Side-chain replacements in a nanobody against acyl-CoA-binding protein homolog 3

The target was acyl-CoA-binding protein homolog 3 from Caenorhabditis elegans.

Target sequence: MSLQEKFDAAVEIIQKLPKTGPVATSNDQKLTFYSLFKQASIGDVNTDRPGIFSIIERKKWDSWKELEGVSQDEAKERYIKALNDMFDKIAEELDVAAWLEQIDPVIKTNLALIGK

Starting nanobody, numbered sequentially rather than by an antibody scheme: QVQLVETGGGLVQPGGSLRLSCTASGFVFYYHATRWVRQAPGKGLEWLSGISALSGTTTYADSVKGRFTISRDNAKNTLYLQMNSLQPDDTAVYFCAAENNFRLYSLSDDEDNDYWGQGTQVTVSS

Modelled complex:
């Protein structure tokens, strides 16, 4: 399975995760997934830094800027690893198999594709 | 910084055709479910057609099925709507929109808003 196919599967997991539930992410984790996604899908920042009154958008842009120079392929690899690490931590506290039966089956399928 | 720009609108006679384009900047269409919506004078928004993220599965409203075709060119980061057999009641402002469905990236509820273009006018008149 190609790196691109694994990355697309990982992105689909993130898109389909329930808004609420046992998967809770910190703001730092959200910035990590956001910045790696932007670097993987677009590459280096290609927009101007948001204005000073756009606090959240500046934090997101700055996290993306910090990845400047990281190849798109490396960003894809880091994104997949960050997702796997997140699910490893969830598995310490939750019966992941039972939980996967309650949510979109695509998530279970895509976790298997990326090596979970 | 995220921007959708529609082009290709204009005046066309009944039975004519137009192709609308929507080019995105600041995000990549491939990873977002996208759609075309129109608003006729004095009316609400009418969903016309959509294309899913990744797989690109297309759907259509009954009112345009068989006449309109949605497509996506990932290399150009552009969404299209081919409109054939246009009728006067197709006269409207046409918008492209993209779902912002990356909730695990969102730091606030305001970031969950969909992205919208400014619209392009289509007028079908004899």

All structures and effects on binding were computed, not measured.

1. The replacement p.Leu104Pro changed a CDR3 leucine that lay against target Ile14, Leu17 and Thr25. It was predicted to be neutral, so the starting design remained the incumbent, the best so far. Proline kept Ile14 and exchanged the other contacts for target Gln15, apparently an even trade.

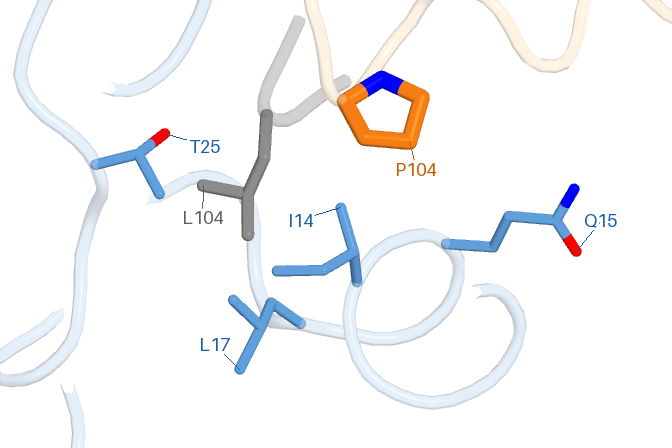
p.Leu104Pro, with the old side chain gray, the new one orange, and target Ile14, Gln15, Leu17 and Thr25 blue. These views use one predicted model apiece and draw its polar contacts as dashes; a bond that most other predictions lack is treated as absent in the text.

2. This variant combined p.Ala53Leu, p.Leu54Asn and p.Phe102Asn. In CDR2, Ala53 had grazed target Gln15 and Leu54 had rested on target Asp8 and Glu12; CDR3's Phe102 had met target Gln15 and Phe37. Predicted binding was much weaker, and the incumbent stayed. No reliable binding geometry emerged, so lost hydrophobic surface and crowding were only possible causes.

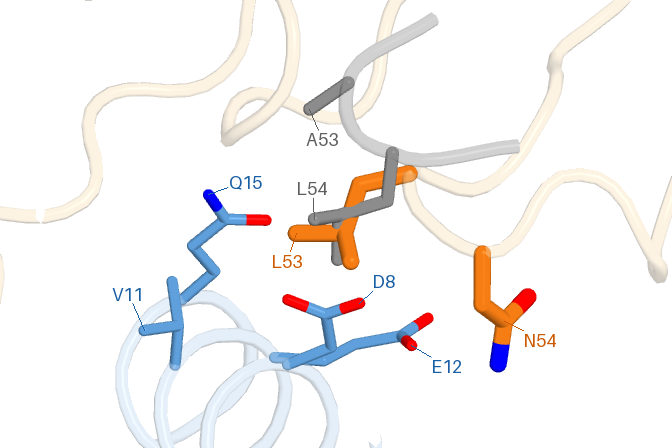
p.Ala53Leu and p.Leu54Asn beside target Asp8, Val11, Glu12 and Gln15.

3. Next came p.Arg103Trp, p.Leu104Ile and p.Glu111Asp. The arginine had hydrogen-bonded to the target backbone at Gln15 and Leu17, the leucine had touched target Ile14, Leu17 and Thr25, and the glutamate had paired with target Lys60. The modelled interface improved, making this the incumbent. Tryptophan kept the Leu17 bond and covered target Pro18, Lys19 and Val23. Isoleucine added target Val23 and Met86, plus backbone hydrogen bonds to Thr25 and Lys30, while aspartate retained the salt bridge. Broader nonpolar packing probably helped, though no replacement could be credited alone.

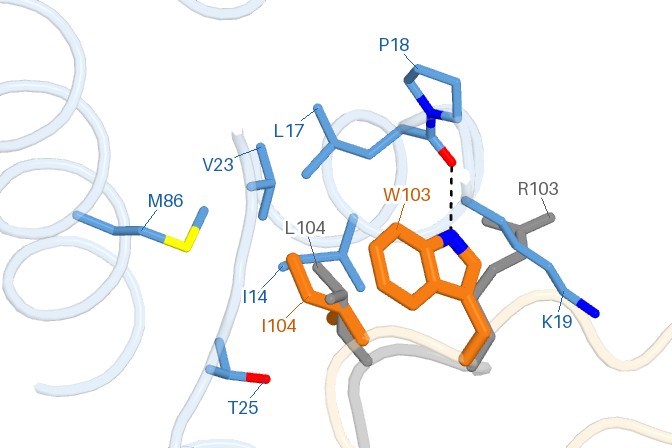
p.Arg103Trp and p.Leu104Ile among target Ile14, Leu17, Pro18, Lys19, Val23, Thr25 and Met86.

4. The replacements p.Asn101His, p.Tyr105Leu and p.Asp112Pro came together. The asparagine had touched target Gln15, the aspartate had paired with target Lys19, and the tyrosine had nestled among target Ile14, Lys30, Phe33, Tyr34, Phe37 and Tyr79. The set was predicted to be deleterious and was dropped. Histidine hydrogen-bonded to Gln15 and proline lost the salt bridge. Leucine reached only Ile14, Phe33 and Tyr34, perhaps underfilling this aromatic pocket.

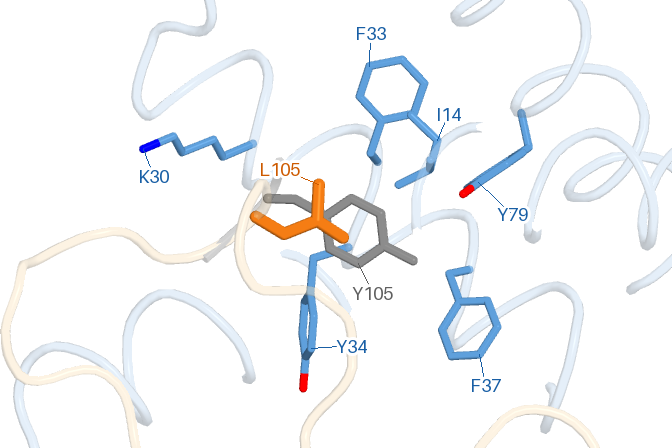
p.Tyr105Leu amid target Ile14, Lys30, Phe33, Tyr34, Phe37 and Tyr79.

5. With p.Trp103Leu, leucine replaced the ring lying across target Leu17, Pro18, Lys19 and Val23. Predicted binding was weaker, so tryptophan stayed. Leucine merely brushed Lys19 and made no bond to the Leu17 backbone, suggesting that hydrophobicity without reach or a hydrogen-bond donor was insufficient.

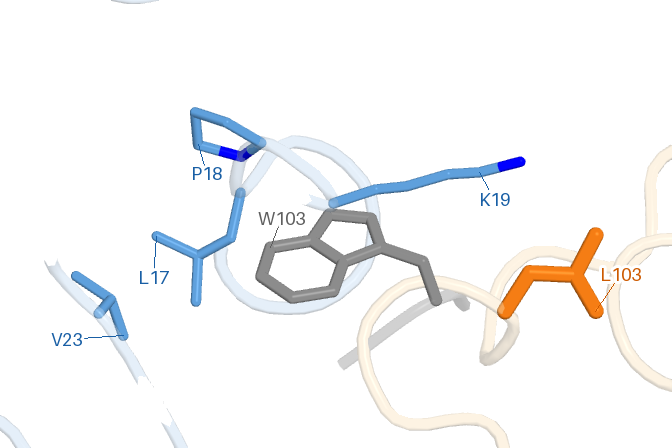
p.Trp103Leu near target Leu17, Pro18, Lys19 and Val23.

6. The single replacement p.Asn101Pro altered a CDR3 residue resting on target Gln15. The modelled interface deteriorated sharply, and the incumbent stood. Proline still touched Gln15, but binder Ile104 lost its contact with target Val23 and its backbone bond to Thr25. Proline restricts the backbone and lacks an amide hydrogen, so it may have distorted the loop.

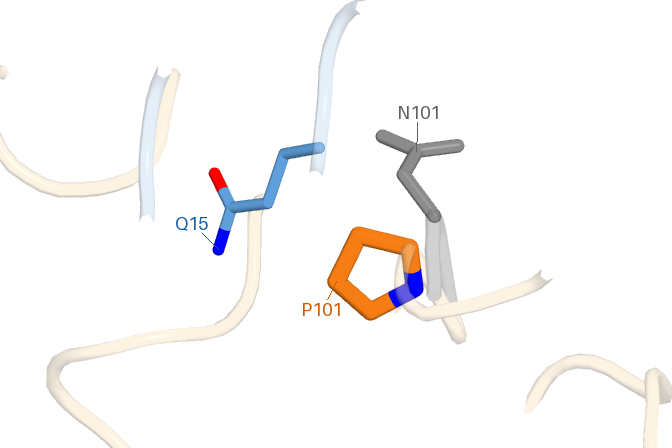
p.Asn101Pro next to target Gln15.

7. In p.Ile104Tyr, the outgoing isoleucine had contacted target Ile14, Val23, Thr25 and Met86. The change was predicted to be deleterious and was discarded. Tyrosine reached target Leu17 and Phe33 and hydrogen-bonded to Gln29, but the backbone bonds to target Thr25 and Lys30 disappeared. Binder Trp103 and Tyr105 also lost contacts, as though the larger ring displaced its neighbors.

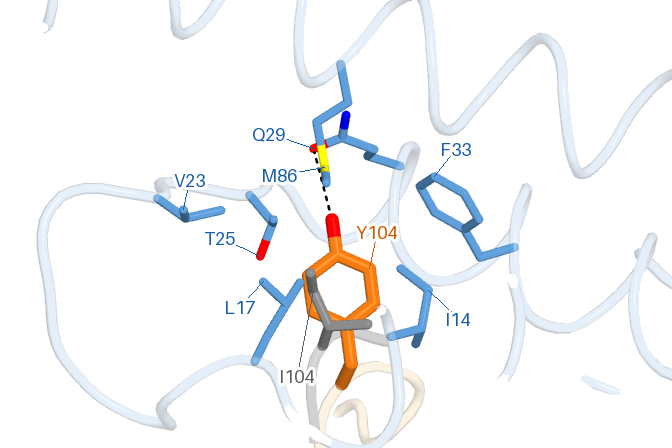
p.Ile104Tyr with target Ile14, Leu17, Val23, Thr25, Gln29, Phe33 and Met86.

8. The replacement p.Trp103Glu put an acid where tryptophan had spanned target Leu17, Pro18, Lys19 and Val23. Predicted binding was far weaker, leaving the incumbent in place. The nanobody shifted, and glutamate paired with target Lys60 close to the like-charged Glu57. A carboxylate probably could replace neither the ring's packing nor its donated hydrogen bond.

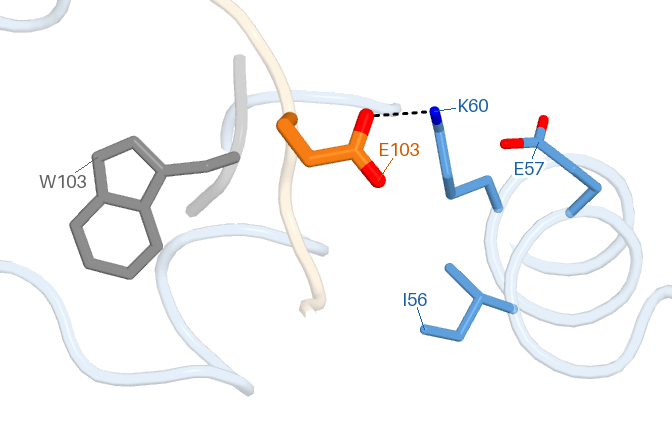
p.Trp103Glu near target Ile56, Glu57 and Lys60, with the earlier binder superimposed.

9. This variant carried p.Asn101Pro, p.Ser106Pro, p.Asp112Glu and p.Asn113Pro. The first three old residues had respectively touched target Gln15, grazed Lys30 and paired with Lys19; the last had no consistent partner. The combination was predicted to be strongly deleterious and was rejected. The binder moved, its Pro106 meeting target Asn27, Leu31, Ile56 and Lys60 while its Phe102 lost packing. The proline at 101, already unfavorable alone, may have sufficed to cause the decline.

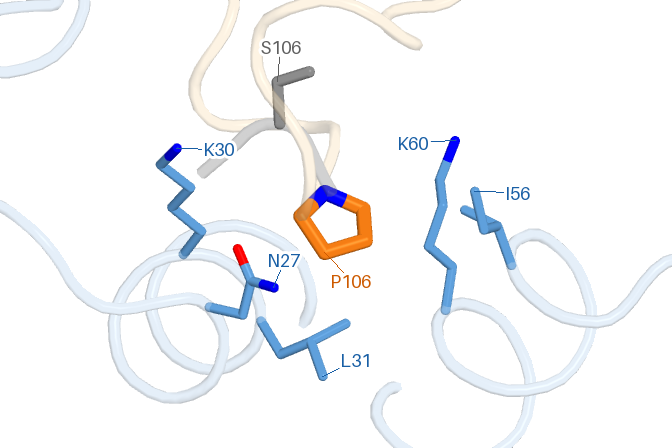
p.Ser106Pro beside target Asn27, Lys30, Leu31, Ile56 and Lys60.

10. Together, p.Asn101Leu, p.Tyr105Arg and p.Ser106Tyr changed the residues that touched target Gln15, filled the aromatic pocket and skimmed target Lys30. The modelled interface deteriorated greatly, and none was kept. The nanobody could not be placed with confidence. Burying arginine's charge in that pocket could have been costly, but this effect was not isolated.

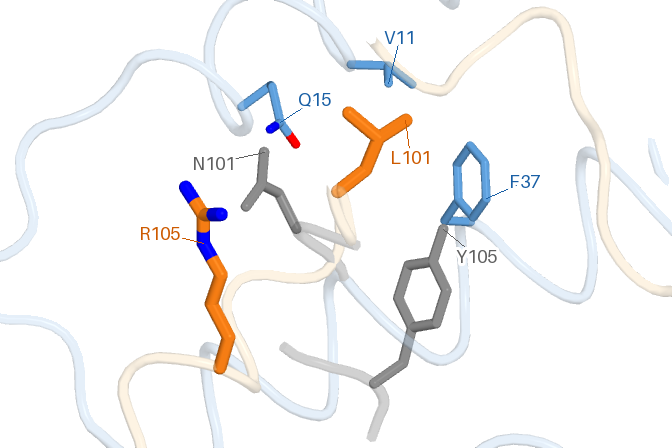
p.Tyr105Arg and p.Asn101Leu near target Val11, Gln15 and Phe37, with the earlier binder superimposed.

11. The replacement p.Asp112Glu lengthened an acid that formed a salt bridge with target Lys19. Predicted binding was essentially unchanged, and aspartate stayed. Glutamate made the same bridge, suggesting that either length served, although binder Tyr105 lost contact with target Ile14 and Phe37.

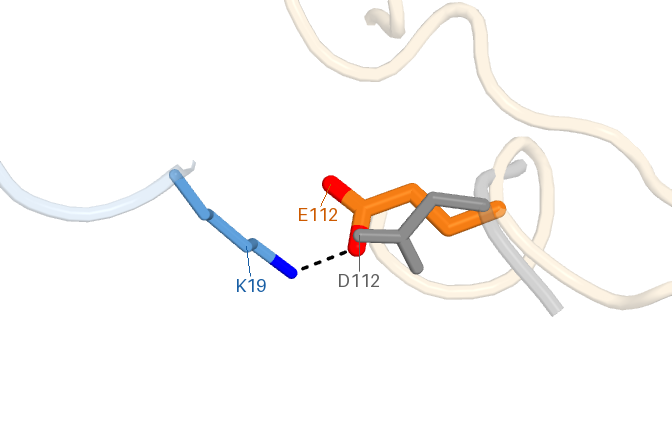
p.Asp112Glu alongside target Lys19.

12. In CDR2, p.Ser55Glu replaced a serine with no persistent target contact. It was predicted to be beneficial, and the variant became the incumbent. Glutamate had no stable partner either, so the contacts did not explain the gain.

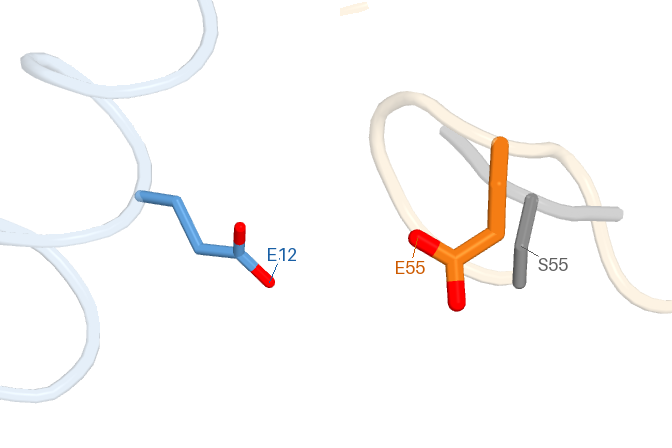
p.Ser55Glu shown with target Glu12.

13. With p.Asp111Tyr, a ring replaced an acid that paired with target Lys60 but sat near target Glu57. The effect was predicted to be neutral, so the incumbent held. Tyrosine instead leaned on target Lys19 and hydrogen-bonded to it, while binder Glu55 paired with target Lys16. These gains plausibly offset the lost bridge and lost contacts with target Lys30 and Phe37.

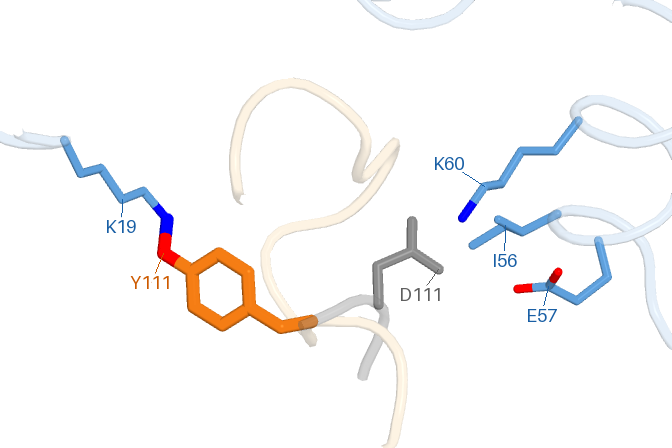
p.Asp111Tyr with target Lys19, Ile56, Glu57 and Lys60.

14. This variant joined p.Leu54Phe, p.Glu99Asp, p.Phe102Tyr and p.Asp112Glu. The leucine had touched target Asp8 and Glu12, and the phenylalanine target Val11, Gln15 and Phe37. Binder Glu99 had no regular partner, and Asp112 by now only grazed target Lys19. Predicted binding was stronger, and all four entered the incumbent. Binder Phe54 lay against target Val11 and Glu12, Tyr102 kept only target Gln15, and Glu112 bridged to target Lys60; Asp99 remained unengaged. The new ring packing and salt bridge may have contributed, although p.Asp112Glu alone had earlier been predicted to be neutral.

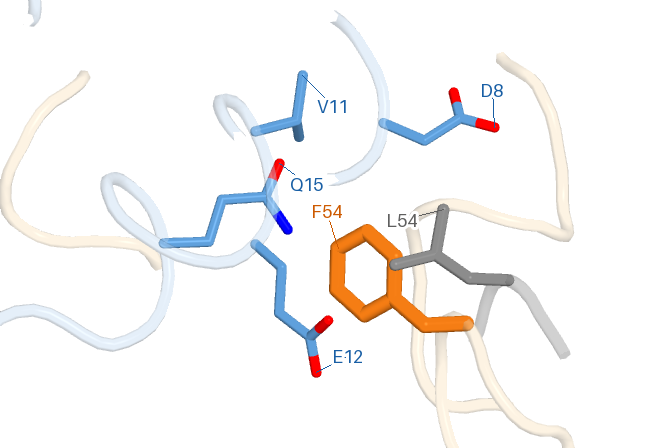
p.Leu54Phe beside target Asp8, Val11, Glu12 and Gln15.

15. The replacements p.Phe54His, p.Trp103Tyr, p.Ile104Gln and p.Tyr105Leu were made together. On the target, the old residues had respectively contacted Val11 and Glu12, the loop around Pro18, Ile14, and the aromatic pocket. Predicted binding was much weaker, and the incumbent remained. With no trustworthy placement of the binder, reduced nonpolar packing at several sites was only a tentative explanation.

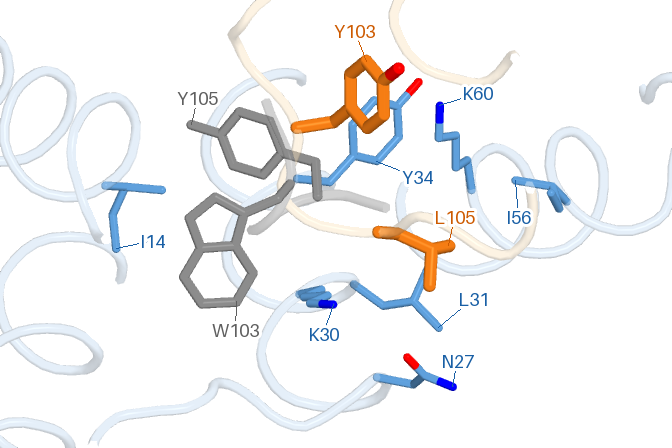
p.Tyr105Leu and p.Trp103Tyr with target Ile14, Asn27, Lys30, Leu31, Tyr34, Ile56 and Lys60.

Variant 14 was the best overall, with a confidently modelled interface and much stronger predicted binding than the start. It carried p.Leu54Phe, p.Ser55Glu, p.Glu99Asp, p.Phe102Tyr, p.Arg103Trp, p.Leu104Ile, p.Glu111Asp and p.Asp112Glu.

Final sequence: QVQLVETGGGLVQPGGSLRLSCTASGFVFYYHATRWVRQAPGKGLEWLSGISAFEGTTTYADSVKGRFTISRDNAKNTLYLQMNSLQPDDTAVYFCAADNNYWIYSLSDDDENDYWGQGTQVTVSS

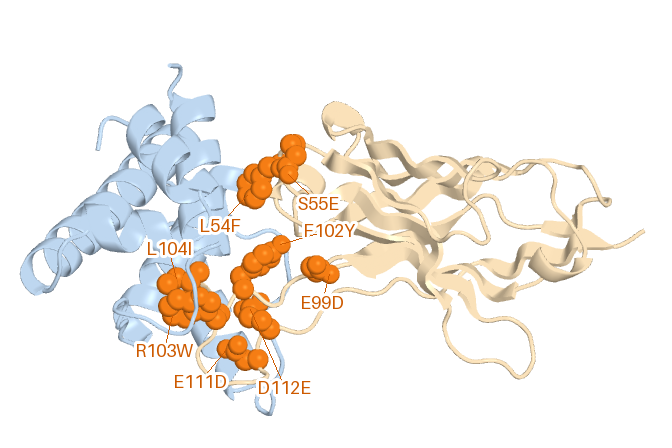
The final complex, with the target pale blue, the binder pale orange, and side chains that differ from the start as orange spheres.

The predictions favored an interface carried by the binder's CDR3: tryptophan at 103 to cover the target loop and bond to its Leu17 backbone, a compact nonpolar residue at 104 against target Ile14, and tyrosine at 105 in the aromatic pocket, though 105 was only changed in combinations. Binder Tyr31, against the target's first helix, and Leu107, against target Leu31 and Ile56, also made broad contacts but were never varied. Glutamate at 55 was favored for unclear reasons, while phenylalanine at 54, an aromatic at 102 and an acid near target Lys60 had less direct support. The predictions argued against proline at 101, leucine or glutamate at 103, tyrosine at 104, and making several packing residues polar at once.